# Designing a minibinder for a molybdopterin synthase sulfur carrier subunit

How does a small helical protein grip a surface where oily and aromatic side chains lie beside charges of both signs? It has to cover the former without stranding the latter. That is the problem posed by this site on the molybdopterin synthase sulfur carrier subunit from Candidatus Thorarchaeota.

Target sequence: MTPNQEAVFVRFYKRDVWNVQNGARMKVTVKFYATLRDLTGKKVPIEVDLEEGATISKLLNVLYLDLAIKEAMVEDSQKVKPNITILRNGREIKFLDGTETVLSSGDEVSIFPLVAGG

Starting binder, 69 residues: SIVAERLAFIAKLLGEDVEEMDDDMFELMEDFLNSLEEVVKREDPRTRRRWYELRRRFDRKKEEYEAAQ

Predicted structure:
């Protein structure tokens, strides 16, 4: 998938897919770093609309609709690769509730492909 | 403590090879270091020394990164 197709894909999911979810909405910002940033065209944070009460797990499922992102982040179809580090508002989710960490509107989620692990 | 967590994260980022890094990573590390500068003054001496050590490592790593650009 080319960078232009990925940009269109992300905008589509922000507008159309999440409008059919009903319920109270919230917005979170996602920043990809290093080689993951390159996959997103290196430009802007991604804004994602979610239902209130959504977790990191739910956010990741939305991000995985971009297959280049999914391939870079997921091993064996289900599990986040061990070299992927995820922060919520500057704190690694391993110090919170992991992928079940609950998000709030205005949260910033940062995602890194760090070799040192963790 | 949140201070120790952030210092450990900075150390993790500084462990990456410069070829795997980008400007946003250096911006984030510097923001974390700056945000902790006043806070570490109220911490034990080992935590304060760790902050200064990481600041020096950050400066050297940034220099290496800029030379590789």
């Amino acid at each position: 998938m080319t960078p232009n197709q990925e940009a269109v894909f992300v905008r589509f999911y922000k507008r159309d897919v999440w409008n059919v979810q009903n319920g109270a909405r919230m917005k979170v910002t996602v920043k990809f770093y290093a080689t993951l940033r390159d996959l997103t065209g290196k430009k802007v944070p991604i804004e994602v609309d979610l239902e209130e009460g959504a977790t990191i797990s739910k956010l990741l499922n939305v991000l995985y609709l971009d297959l280049a992102i999914k391939e870079a982040m997921v091993e064996d179809s289900q599990k986040v690769k061990p070299n992927i580090t995820i922060l919520r508002n500057g704190r690694e989710i391993k110090f919170l509730d992991g992928t079940e960490t609950v998000l709030s509107s205005g949260d910033e989620v940062s995602i890194f492909p760090l070799v040192a692990g963790g | 403590s949140i201070v120790a967590e952030r210092l450990a994260f900075i150390a993790k980022l500084l462990g990456e090879d410069v070829e795997e890094m980008d400007d946003d990573m250096f911006e984030l590390m510097e923001d974390f270091l700056n945000s902790l500068e006043e806070v570490v003054k109220r911490e034990d001496p080992r935590t304060r020394r760790r902050w200064y050590e990481l600041r020096r490592r950050f400066d050297r790593k940034k220099e290496e990164y800029e030379a590789a650009q």

Every structure and outcome here is a computed prediction, not a measurement. Each design is compared with the parent sequence, the best one so far. Mutations are always in the binder, and target residues are identified as such.

## 1. F9W/D24S

Binder F9, in helix 1, rests on target L87, E92 and F112. Binder D24, in helix 2, touches target Y33 and pairs with R37. Which should bind more strongly, F9W/D24S or the parent sequence?

The parent, by a wide predicted margin. The variant finds no reliable binding position. Tryptophan may be too bulky, and serine cannot form the salt bridge.

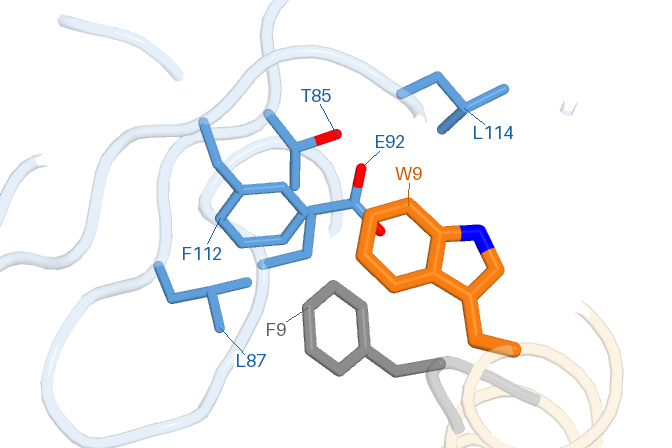
F9W beside target L87, E92 and F112, with the old side chain gray, the new one orange and target residues blue. In every panel, a dashed line is a polar contact in that particular model; the discussion ignores those that don't recur across predictions.

## 2. E5S/E16I/D24Y

Binder E5, in helix 1, pairs with target R91 and touches F95. Loop residue E16 lies against target L114 and hydrogen-bonds to the V115 backbone, while D24 pairs with target R37. Is E5S/E16I/D24Y good or bad for binding?

Very bad, the prediction says, and no convincing complex emerges. Losing the acids that face target arginines is a plausible cause.

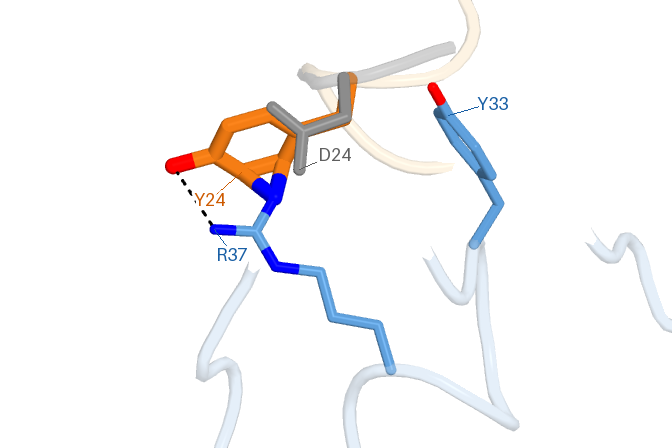
D24Y beside target Y33 and R37.

## 3. E5D/E16Q

Binder E5 pairs with target R91, and E16 bonds to the target V115 backbone. True or false: E5D/E16Q and the parent sequence bind about equally?

False; the variant is predicted to bind better and becomes the parent. D5 keeps the salt bridge and nestles against target R91 and F95. Q16 keeps the backbone bond, and a neutral amide may sit more comfortably than an acid beside oily target L114. Either mutation could be responsible.

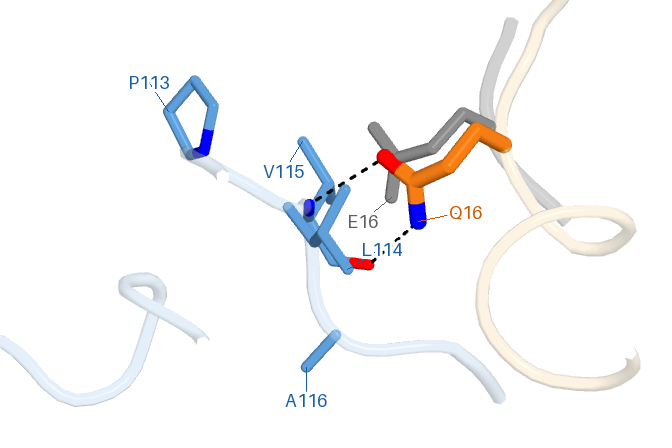
E16Q beside target L114 and V115.

## 4. F9D/K12S/Q16L

Binder F9 covers target T85, L87, E92 and F112. K12, also in helix 1, pairs with target E92, and Q16 bonds to the target V115 backbone. Does F9D/K12S/Q16L affect binding?

It seems to: predicted binding weakens sharply, leaving no dependable placement. An acid on a largely hydrophobic patch, beside target E92 and without the lysine to offset it, is probably costly.

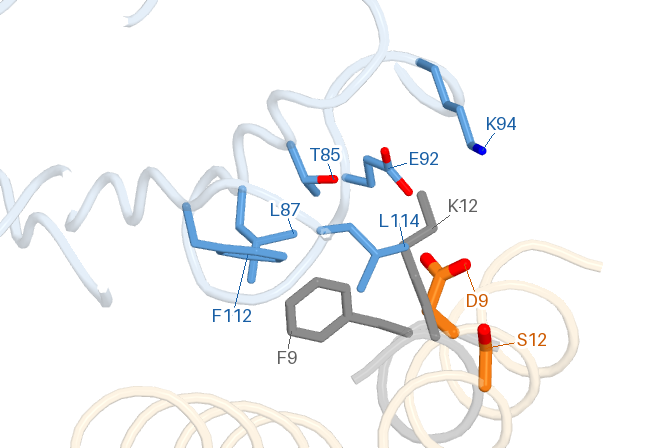
F9D and K12S near target L87, E92, K94 and F112.

## 5. K12A/D22N/L28F

Binder K12 pairs with target E92, loop residue D22 pairs with target R37 and bonds to the A34 backbone, and L28 in helix 2 touches target F112. How is binding affected by K12A/D22N/L28F?

Very negatively, as modelled, with no trustworthy complex. Neutralizing both salt-bridging residues could explain it, and the effect of F28 cannot be separated out.

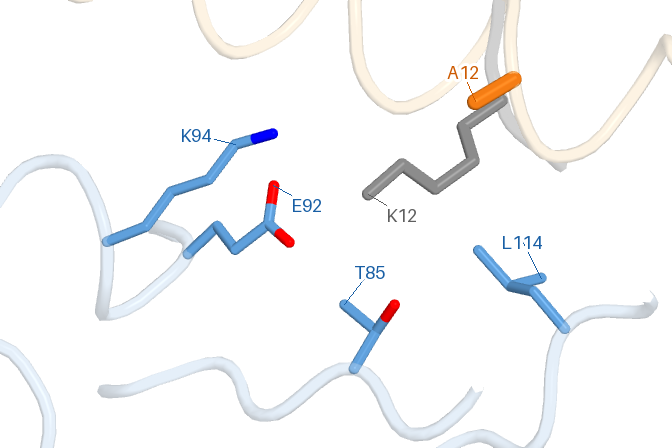
K12A near target E92, K94 and L114.

## 6. Q16K/M25L

Binder Q16 meets target L114 and V115, while M25 in helix 2 lies on target Y33 and F112. How does Q16K/M25L rank against the parent sequence?

The parent is predicted to bind far more strongly, and the variant's position is uncertain. Lysine may be a poor substitute for the amide, or branched leucine may fit less well than flexible methionine.

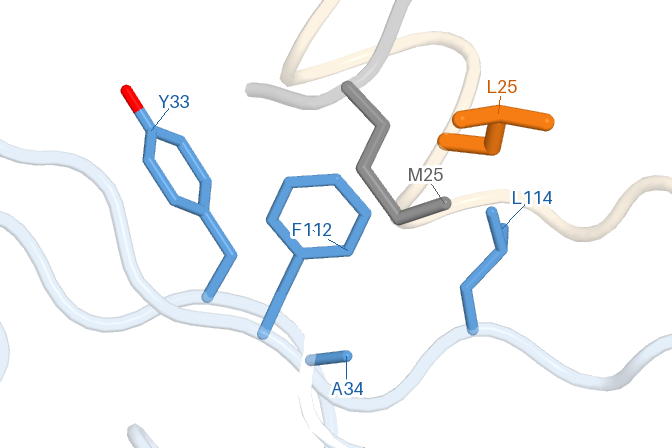
M25L near target Y33 and F112.

## 7. R6K/P45R

Binder R6, in helix 1, grazes target N89 and G90. P45, in helix 3, makes no lasting contact. Is R6K/P45R good or bad for binding?

Neither, according to the prediction, so the parent stays. K6 settles against target G90 with its charge unchanged, and R45 remains off the interface, which probably explains the indifference.

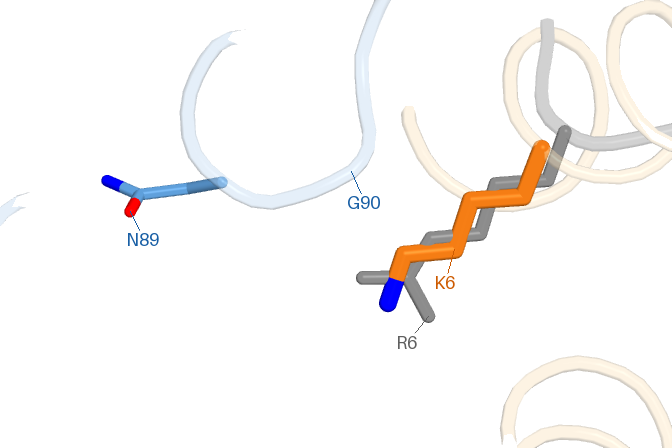
R6K beside target N89 and G90.

## 8. I2E/R6K/D31N

Binder I2, in helix 1, leans on target R91, R6 brushes target N89 and G90, and D31 in helix 2 has no regular partner. Is it true that I2E/R6K/D31N binds about as well as the parent sequence?

True, as computed, and the parent is retained. E2 still touches target R91 but forms no salt bridge, K6 meets target G90, and N31 stays clear. Position 2 apparently need not be hydrophobic.

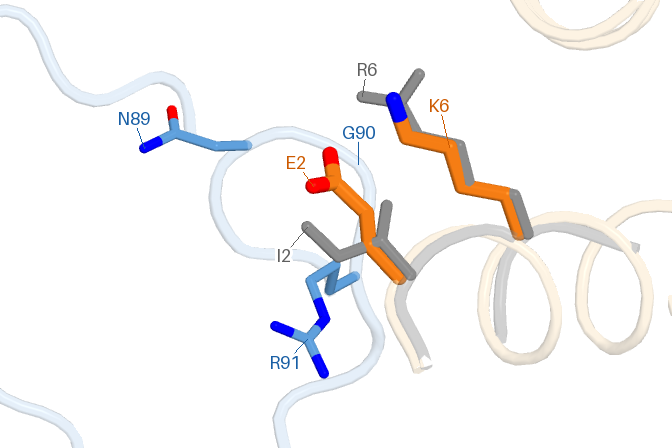
R6K and I2E near target G90 and R91.

## 9. R6K/D22R/L28F

Binder R6 skims target G90, D22 engages target A34 and R37, and L28 touches target F112. Does R6K/D22R/L28F change binding?

It appears to: predicted binding improves, and this becomes the parent. K6 contacts target G90 and R91, and F28 spans target Y33 and F112. R22 pairs with target D38, while binder D24 takes over the bond to the target A34 backbone. Since designs with R6K were neutral before, the new charge pairing and aromatic packing are the likelier causes.

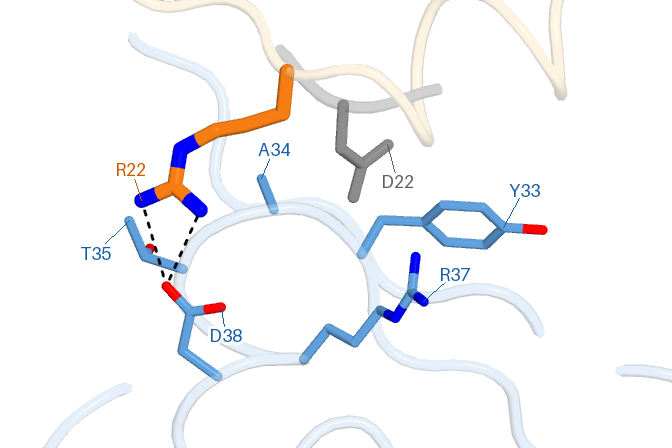
D22R near target A34, R37 and D38.

## 10. F9I/F28L

Binder F9 now touches target T85, L87, E92, F112 and L114, and F28 lies on target Y33 and F112. What does F9I/F28L do to binding?

It is predicted to weaken it greatly. L28 keeps its partners, but I9 reaches only target L87. Hydrophobicity alone seems insufficient without the ring's breadth.

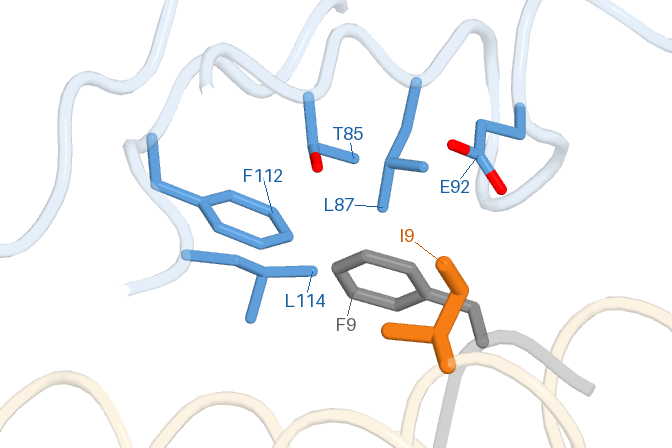
F9I among target T85, L87, E92, F112 and L114.

## 11. F9Y/F28Y

Binder F9 covers the target patch from L87 to L114, and F28 sits on target Y33 and F112. Which binds more strongly, F9Y/F28Y or the parent sequence?

The parent, in the prediction. Both tyrosines keep most of these contacts, but binder residues 9, 12, 13 and 16 lose touch with target L114. The added hydroxyls may nudge the binder out of its close fit.

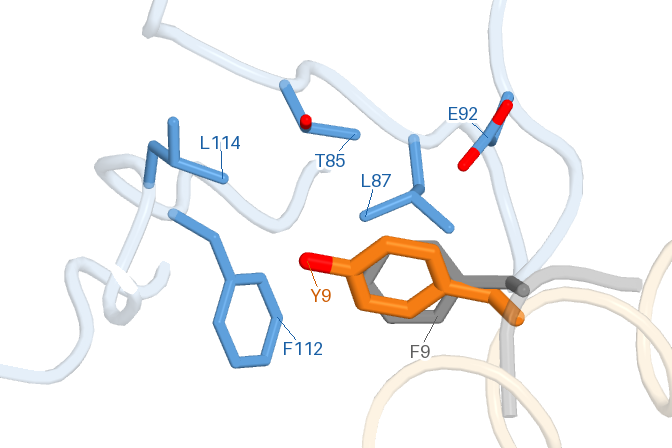
F9Y near target L87, F112 and L114.

## 12. F9L/E20R/M25K

Binder F9 sits on target L87 and F112, loop residue E20 touches target V115, and M25 only brushes target A34 and L114. Is F9L/E20R/M25K good or bad?

Very bad for predicted binding, with no credible docked position. Losing the ring probably hurts, and the new positive charges near hydrophobic surface may add to it.

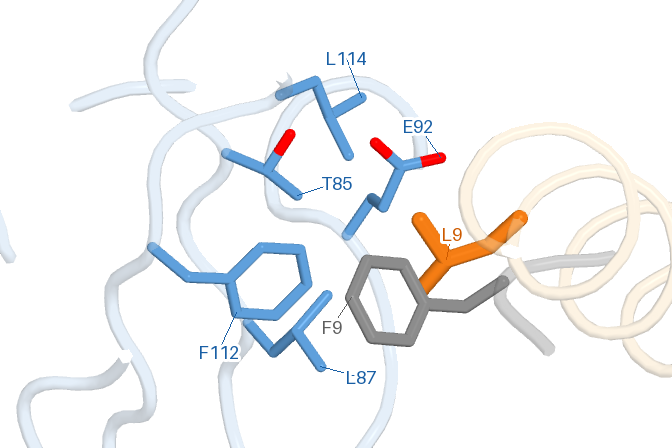
F9L near target L87, E92 and F112.

## 13. I2L/Q16E

Binder I2 touches target R91, while Q16 lies on target L114 and bonds to the V115 backbone. True or false: I2L/Q16E and the parent sequence bind about equally?

False; the variant is predicted to bind much worse. L2 still touches target R91, and E16 keeps the hydrogen bond but leaves target L114. This fits a preference for the neutral amide, although such small contact changes hardly explain so large a drop.

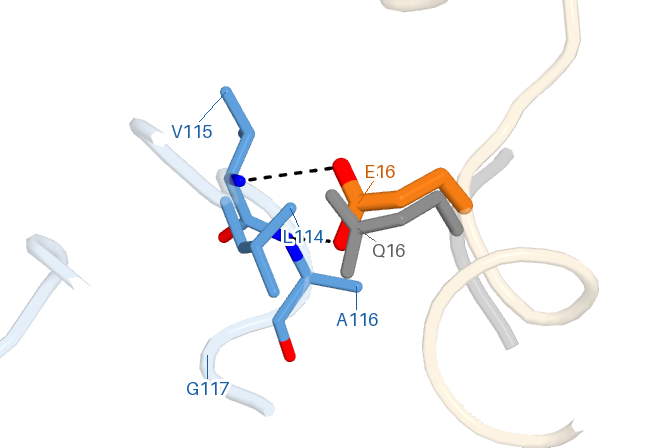
Q16E beside target L114 and V115.

## 14. D17P/F32G

Binder D17, in the loop, has no persistent contact, and F32 in helix 2 touches target G90. Does D17P/F32G affect binding?

It seems to: modelled binding improves, making this the parent. Neither new residue holds a contact, though binder M25 now meets target F112. The contacts leave the gain largely unexplained; proline may stiffen the loop, or removing the ring may let helix 2 settle.

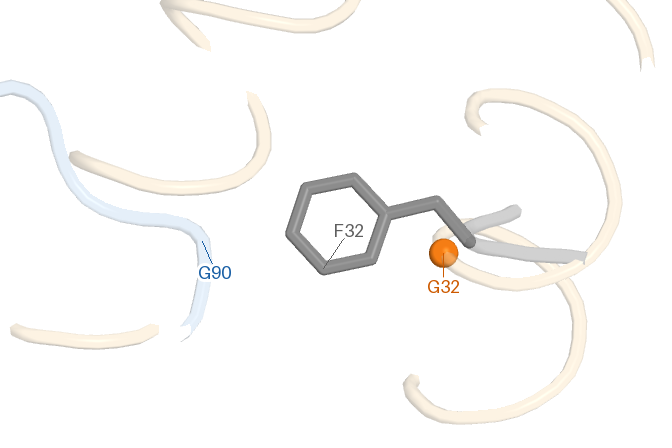
F32G near target G90.

## 15. D5S/F9L

Binder D5 pairs with target R91 and touches F95, while F9 covers the target patch around L87 and F112. How does binding respond to D5S/F9L?

Very negatively, in the prediction. S5 loses its partners, L9 keeps only target L87 and E92, and binder I2 and K6 lose contacts too. Helix 1 probably loosens when both anchors shrink.

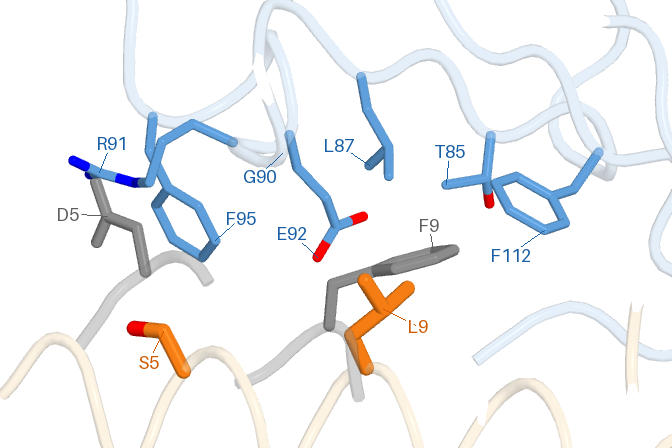
F9L and D5S near target L87, R91, F95 and F112.

## 16. I2F/D24A

Binder I2 touches target R91. D24 lies on target Y33, pairs with R37 and bonds to the A34 backbone. Which ranks higher for binding, I2F/D24A or the parent sequence?

The parent is predicted to be stronger. F2 still meets target R91, but A24 keeps only target Y33, so the missing carboxylate is the likely cause.

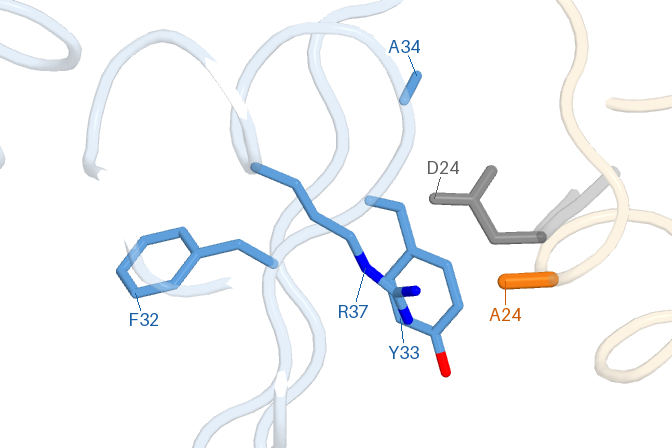
D24A near target Y33, A34 and R37.

## 17. D5W/K6N/D24N

Binder D5 and D24 pair with target R91 and R37 respectively, and K6 rests on target G90 and R91. Is D5W/K6N/D24N good or bad for binding?

Bad, as computed. W5 lies on target E92 and F95, N6 scarcely reaches target G90, and N24 touches target R37 and bonds to the F32 backbone. These neutral contacts apparently do not make up for the lost salt bridges.

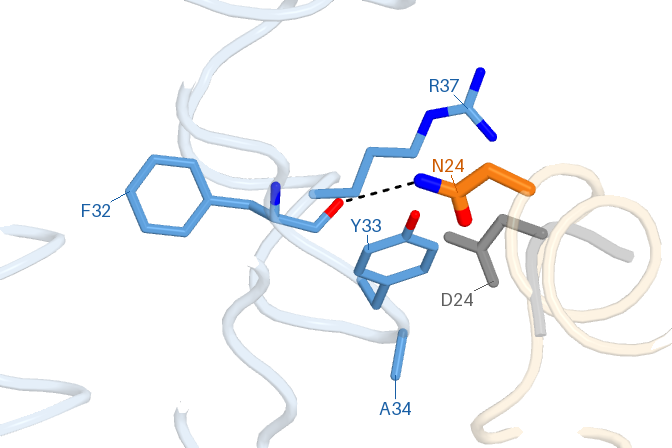
D24N near target F32, A34 and R37.

## What does this target want from a binder?

The best is design 14, which carries E5D/R6K/E16Q/D17P/D22R/L28F/F32G. It is predicted to bind far better than the start, with a confidently modelled interface.

Final sequence: SIVADKLAFIAKLLGQPVEEMRDDMFEFMEDGLNSLEEVVKREDPRTRRRWYELRRRFDRKKEEYEAAQ

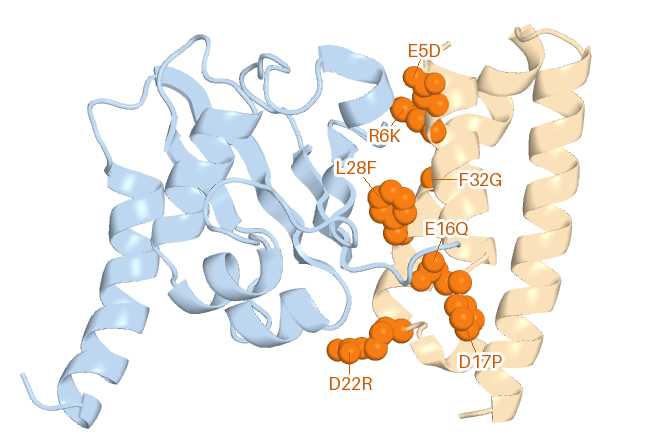
The final complex, target pale blue and binder pale orange, with side chains that differ from the start as orange spheres.

Because mutations came in groups, individual preferences are inferences. The predictions favor a hydrophobic center, with binder F9 over target L87, F112 and L114, supported by L13, M25 and F28. Every design that replaces F9 fares worse, even with another ring.

Around that center they favor matched charges: binder D5 with target R91, K12 with target E92, R22 with target D38, and D24 with target R37. Binder position 16 appears to suit a neutral amide that bonds to the target V115 backbone. Positions 2, 31 and 45 look more tolerant, and the ring at 32 seems dispensable.

The predictions argue against reshaping F9, putting a charge at 16, or neutralizing binder positions 5, 12 and 24.